A phenylalanine on the N-terminal helix of the Bacteroidota sulfur reduction protein DsrE lay against side chains from both helices of a 73-residue minibinder. It marked one end of a site where nonpolar helical surfaces were bordered by lysines and acidic residues.

Target sequence: MKATSFLKKIITVILIAVASFQLHAQESNVPVEKSHRIVFQMTTSDTLAHKALMKQLKNIKSVSPSTNIEIVCHGPGLTMMMKTKTTVLKDIQISKELGVVFNTCEFSLKERNVDKSEIIAESNFVKAGIIYIVEKVEAGYVYIKSGF

Starting binder: DEILRAQIRILEILIRALVRFVRAAASSGRPLSPGMYESAYSTLQLLYEELDRVEAELRAAERRRAGRGGRSA

Predicted starting complex, target first:
Amino acid sequence: MKATSFLKKIITVILIAVASFQLHAQESNVPVEKSHRIVFQMTTSDTLAHKALMKQLKNIKSVSPSTNIEIVCHGPGLTMMMKTKTTVLKDIQISKELGVVFNTCEFSLKERNVDKSEIIAESNFVKAGIIYIVEKVEAGYVYIKSGF
Amino acid sequence: DEILRAQIRILEILIRALVRFVRAAASSGRPLSPGMYESAYSTLQLLYEELDRVEAELRAAERRRAGRGGRSA
């Protein structure tokens, strides 16, 4: 059989994943998680803050996988969701696949003259980010302002 | 080009399967340990990186055909 470079990479990825799972299998008996409901507000264009948020989401889901997480990008924070400005697209894509909901504030887009077509497909839109956050808190979500 | 498209389909299947595994574990009585979750996340990152690489190669191959056709027109 003529193995292509692609097949070798896939086999390597699978072998690393299996070995890593076996190494960590002893940890699997940690009793659980308390599920939480968290709404984060991203308000800064600082890309270090965007990267820090994505690391925090991964860490939260690693210890509490059933926790529901929503992100609301508001004001300058909308740049995290812009096609040409985001530095965290892959983490957003993975996090969305794993159940995180990303929301962009429409009033922030209008105020900053940003068209919806400039926003990545992974984002929902909410008319007023602050009202959306208030409604989530009233429904039992905990609010955390994201950033440093 | 058909090979590159087949590679994209394989990567998408693997990504989807791993996502289903992680989500099923999250809703079960036996969720992944933090280390296993991190390993699954890192594996997804590697698969997405390879998907990007293959998609870029497909686009480059398509541009080469379009450029060759444009020169001959």

All structures and outcomes here came from predictions of the interface, and no affinity was measured. At the start, binder helix 1 touched that phenylalanine, target F6, and reached target E97 and L98, while helix 2 ran past target V13, F21, K58 and I94. Changes always refer to the binder, and each design was made from the best design so far.

The first design, S33Q/P34L, replaced a loop serine that hydrogen-bonded to target E27 and a proline that began helix 2 against target S62 and V63. It was far less likely to bind, by the model. Q33 bonded to the backbone of target H24 and A25, but L34 only grazed the target, and contacts farther along helix 2 disappeared. The original pair may have helped position that helix.

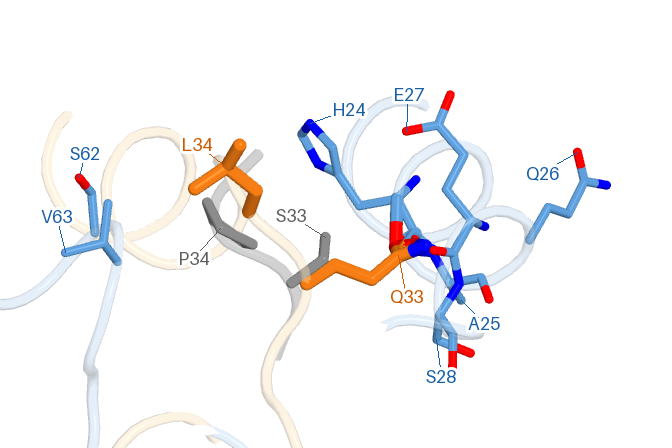
S33Q/P34L near target H24, E27 and S62, with old side chains gray, new ones orange and target residues blue. The close-ups each come from a single predicted structure, whose polar contacts are dashed; the text counts only contacts that most of the models share.

V19A/Y48F shortened a helix 1 valine lying against target E97 and L98 and took the hydroxyl off a helix 2 tyrosine touching target K90 and I94. The pair was predicted to be helpful and was carried forward. F48 added contacts with target Q93 and E97, and binder I15 joined A19 against E97. Trimming both side chains may have allowed a closer fit to this target helix.

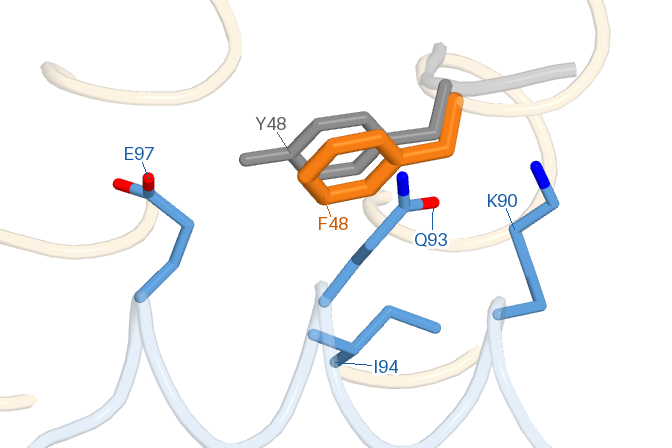
Y48F beside target K90, Q93, I94 and E97.

In helix 2, G35Q/E50Q changed a glycine that skimmed target H24 and E27 and a glutamate salt-bridged to target K9. The changes were predicted to be harmless but brought no gain, and were not kept. Q35 found no steady partner and Q50 rested on target F6, suggesting that the salt bridge was dispensable.

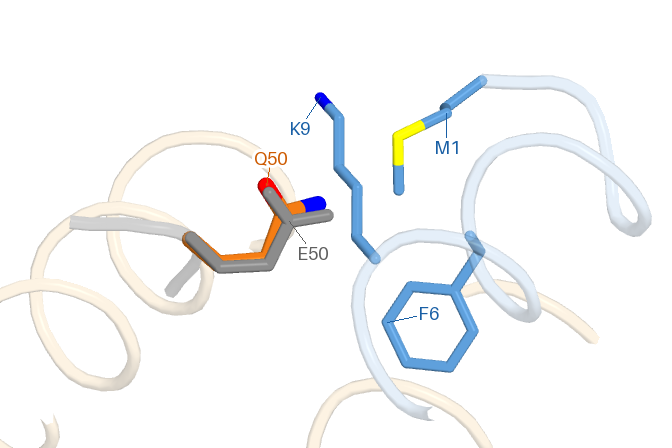
E50Q with target F6 and K9.

Y37F/S39A removed two helix 2 hydroxyls, from residues touching target K61 and S62 and target F21, respectively. By the model, binding became less likely. F37 added target L98 and A39 added target S20, while binder P34 lost target S62. These contacts did not clearly explain the decline.

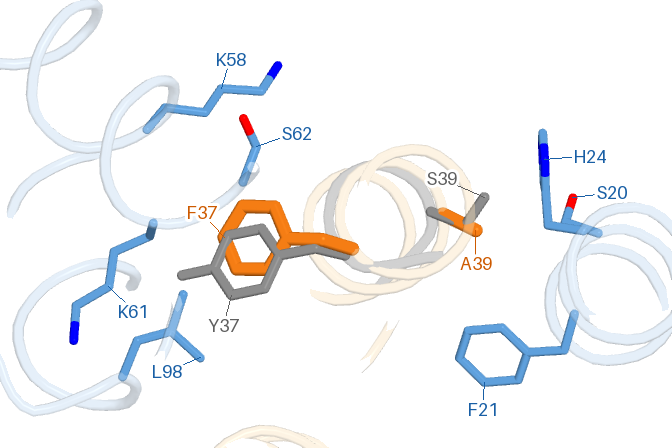
Y37F/S39A among target S20, F21, K61, S62 and L98.

A19Q/M36E/E38P altered the alanine beside target E97, a helix 2 methionine on target F21 and H24, and a nearby glutamate paired with target K58. This combination was predicted to be very harmful, and the binder could not be placed reliably. A charge against an aromatic ring, a proline within a helix or crowding at position 19 could each have contributed.

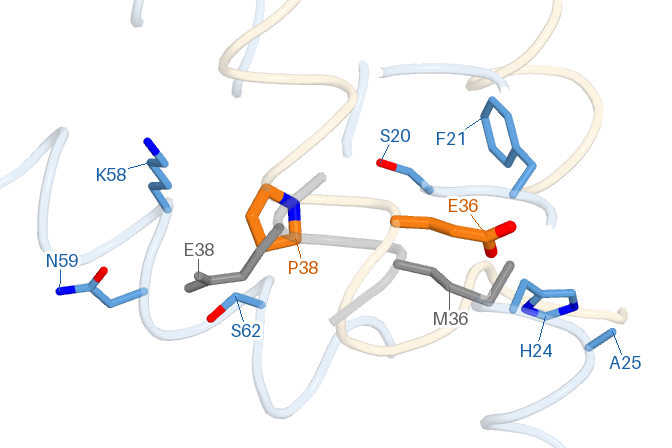
M36E/E38P near target F21, H24 and K58.

Farther along helix 2, L47Q/E50D made the leucine on target V13 polar and shortened the partner of target K9. The model made this design much less likely to bind. Both new residues kept those contacts, but binder S39 and A40 left target F21, and binder T43 left target A17. A poorer nonpolar match or a shorter salt bridge may have shifted the helix.

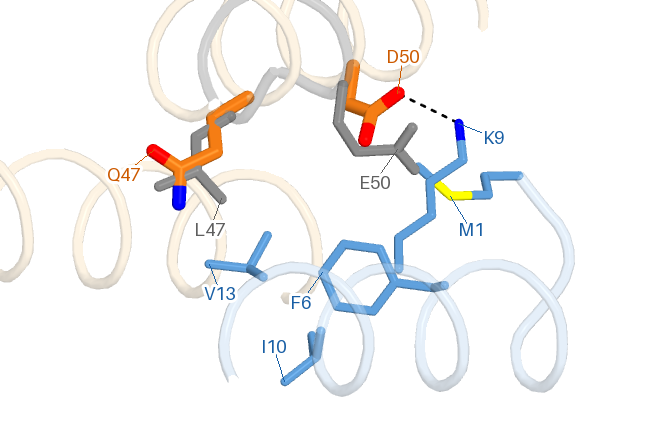
L47Q/E50D beside target K9 and V13.

Y37S/E50L removed the ring lying on target K61 and S62 along with the charge facing target K9. Predicted harm was large, and no dependable bound arrangement emerged. Since losing that charge had been tolerated in G35Q/E50Q, the missing ring or the leucine itself seemed the likelier cause.

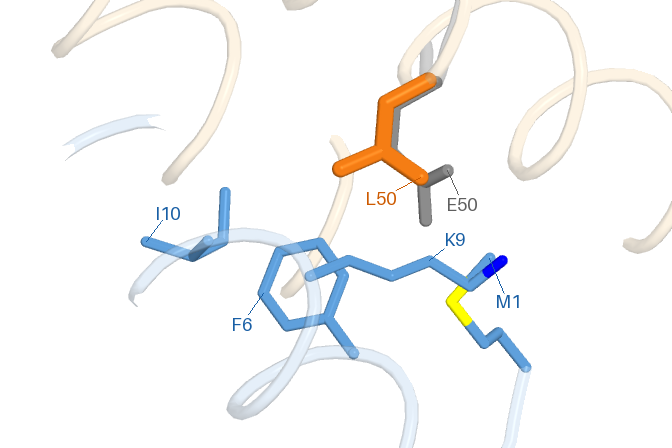
E50L near target F6, K9 and I10.

F21I/F48L exchanged two aromatic residues for aliphatic ones: binder F21, on helix 1, touched the target's own F21, and F48 spanned target K90, Q93, I94 and E97. Binding was far less likely, by the model. I21 made no lasting contact, and L48 reached only target Q93 and I94. The smaller side chains probably could not cover the same surfaces.

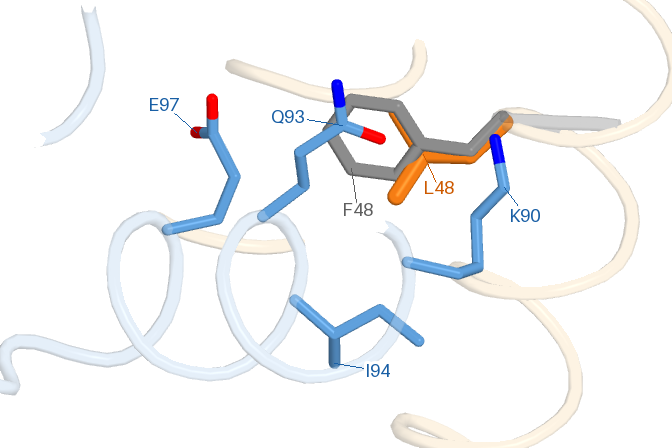
F48L against target K90, Q93, I94 and E97.

I3E/Q45R/R53K changed a helix 1 isoleucine that brushed target M1, a helix 2 glutamine on target I94, and an arginine near the like-charged target K9. This design was more likely to bind, by the model, and became the best design so far. E3 hydrogen-bonded to the backbone of target A3, R45 lay along target K90 and I94 and salt-bridged to D91, and K53 had no steady contact. Both new polar pairings and reduced repulsion may have helped.

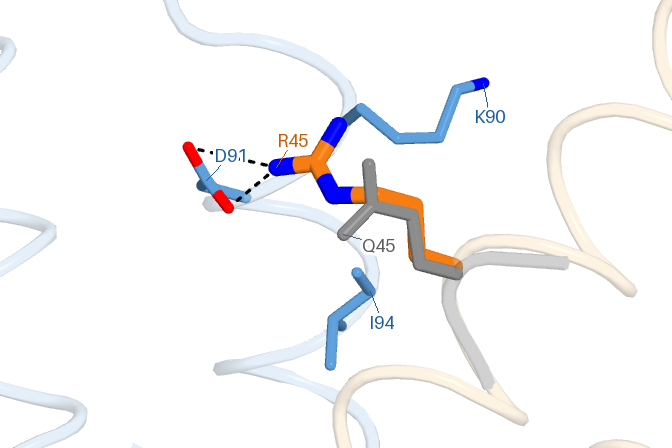
Q45R with target K90, D91 and I94.

S27Q/Y37F/S42E replaced a serine on each helix, neither in steady contact, and the tyrosine on target K61 and S62. The predicted effect was neutral, so the changes were left behind. Q27 grazed target S66, F37 added target K58 and L98, and E42 formed a salt bridge with that lysine. Extra contacts evidently did not guarantee a gain.

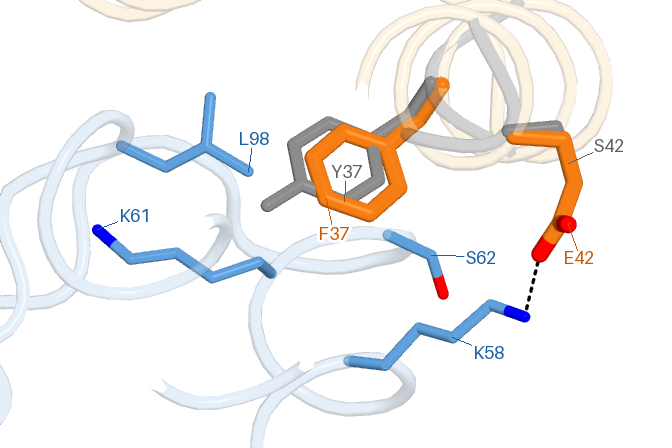
Y37F/S42E near target K58, K61, S62 and L98.

S27Q/D52N paired the same helix 1 change with neutralizing a helix 2 aspartate that salt-bridged to target K90. It was predicted to be harmful. N52 hydrogen-bonded to target Q93 instead, and binder R45 and F48 both lost target K90. The aspartate may have held that lysine where its neighbors could pack against it.

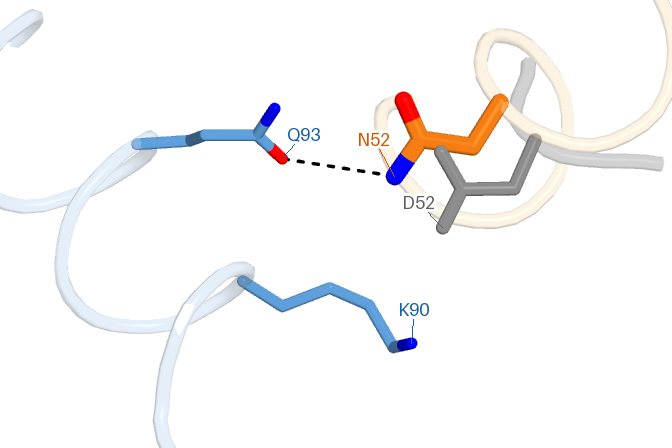
D52N beside target K90 and Q93.

L14A/R23Y/Y37F combined the change beside target K61 and S62 with two in helix 1, where L14 touched target I10 and R23 lay on target L98 while bonding to the backbone of E97. The model found binding much less likely and gave no trustworthy placement. Loss of the leucine's packing or the arginine's hydrogen bond was a plausible cause.

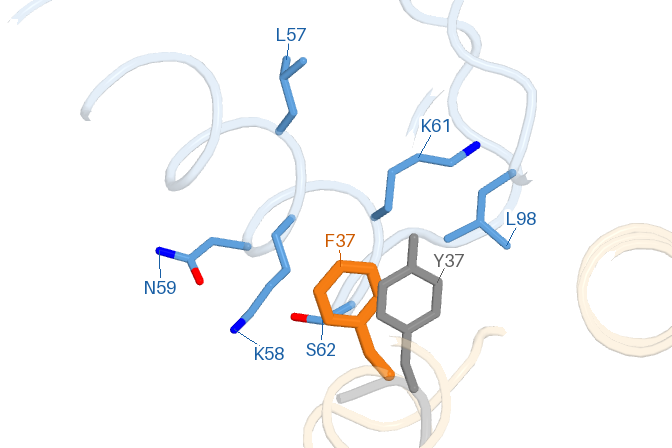
Y37F near target K61, S62 and L98, with the variant laid onto the earlier design's pose.

Within helix 1, L14A/I15L/A19S changed the leucine on target I10 and both small contacts with target E97. The set was predicted to be strongly harmful, leaving the binder's position uncertain. Both designs containing L14A had fared this way, which hinted at a need for nonpolar bulk there, although that change was never made alone.

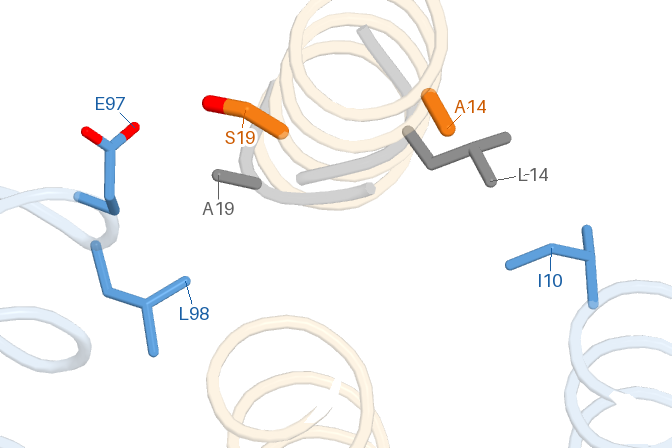
L14A/A19S near target I10, E97 and L98, with the variant superimposed on the earlier design's pose.

P34I/Y37E/D52E altered the proline on target S62, the tyrosine on target K61 and S62, and the aspartate paired with target K90. The result was far less likely to bind, by the model. E52 kept the salt bridge, but I34 reached target N29 and P31, E37 traded target K61 for P65, and binder R23 lost its backbone hydrogen bond. The trouble probably lay in rearrangement around the start of helix 2.

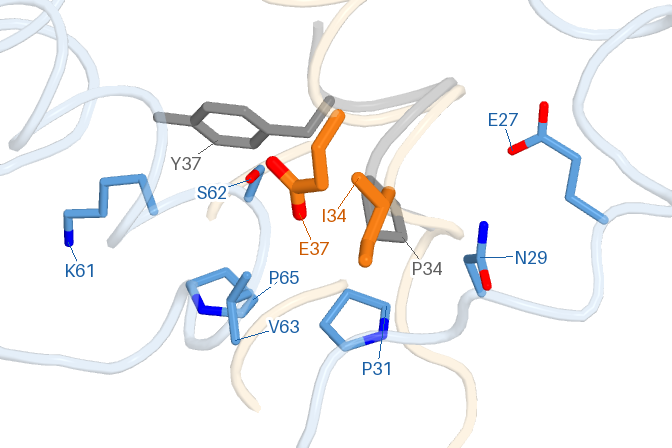
P34I/Y37E among target N29, P31, K61, S62 and P65.

E3I/R45Q/F48Y restored three starting residues, at positions that contacted target A3, target D91 and the surface around target I94. The reversal was predicted to be harmful. I3 had no steady partner, Q45 touched only target I94, and Y48 missed target E97. This supported the value of the lost contacts as a group without singling one out.

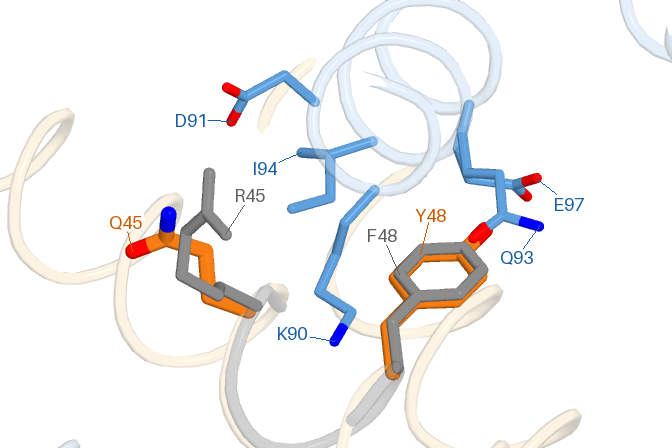
R45Q/F48Y with target K90, D91, I94 and E97.

Y37F/R45S changed the tyrosine on target K61 and S62 and the arginine bridging to target D91. By the model, this design was less likely to bind. F37 again added target K58 and L98, but S45 hardly reached the target and binder R23 lost its bond to target E97. Serine was presumably too short to replace arginine, though Y37F may have shared the cost.

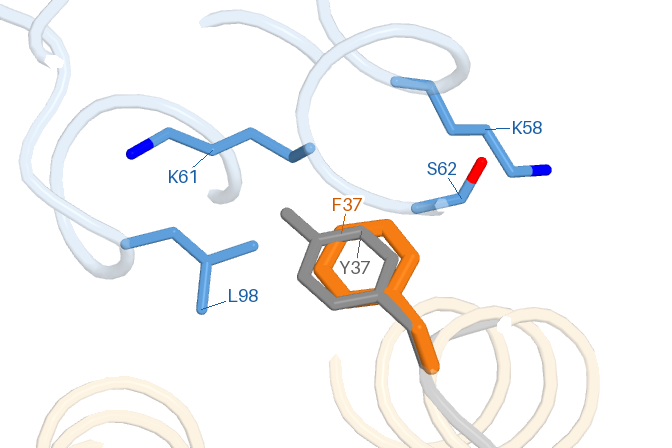
Y37F beside target K58, K61, S62 and L98.

The best design overall carried I3E/V19A/Q45R/Y48F/R53K. It had a confidently predicted interface and was far more likely to bind than the start, by the model.

Final binder: DEELRAQIRILEILIRALARFVRAAASSGRPLSPGMYESAYSTLRLLFEELDKVEAELRAAERRRAGRGGRSA

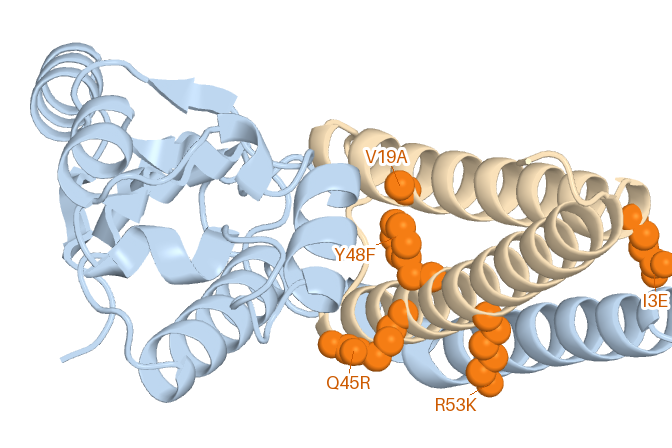
The final complex, with the target pale blue, the binder pale orange and side chains that differ from the start as orange spheres.

The predictions favored a binder with substantial nonpolar side chains along the target's first helix: L14 on target I10, L47 on target V13, and F21 and M36 on target F21, with Q7, I10 and L11 covering target F6 in the best design. Around target I94, E97 and L98, they favored a phenylalanine at binder position 48 together with a small residue at 19, alongside the unchanged Y41 and L44. Preferred polar partners were binder R45 for target D91, an acid at 52 for target K90, and E3 and R23 for the target backbone. Binder P34 and Y37 suited the surface at target S62, whereas the charge at 50 appeared optional.

Because changes always came in groups, these preferences were inferences. The predictions argued against shrinking the nonpolar contacts or making them polar, dropping the ring at 37, breaking the salt bridges to target K90 and D91, and removing or adding proline near the start of helix 2.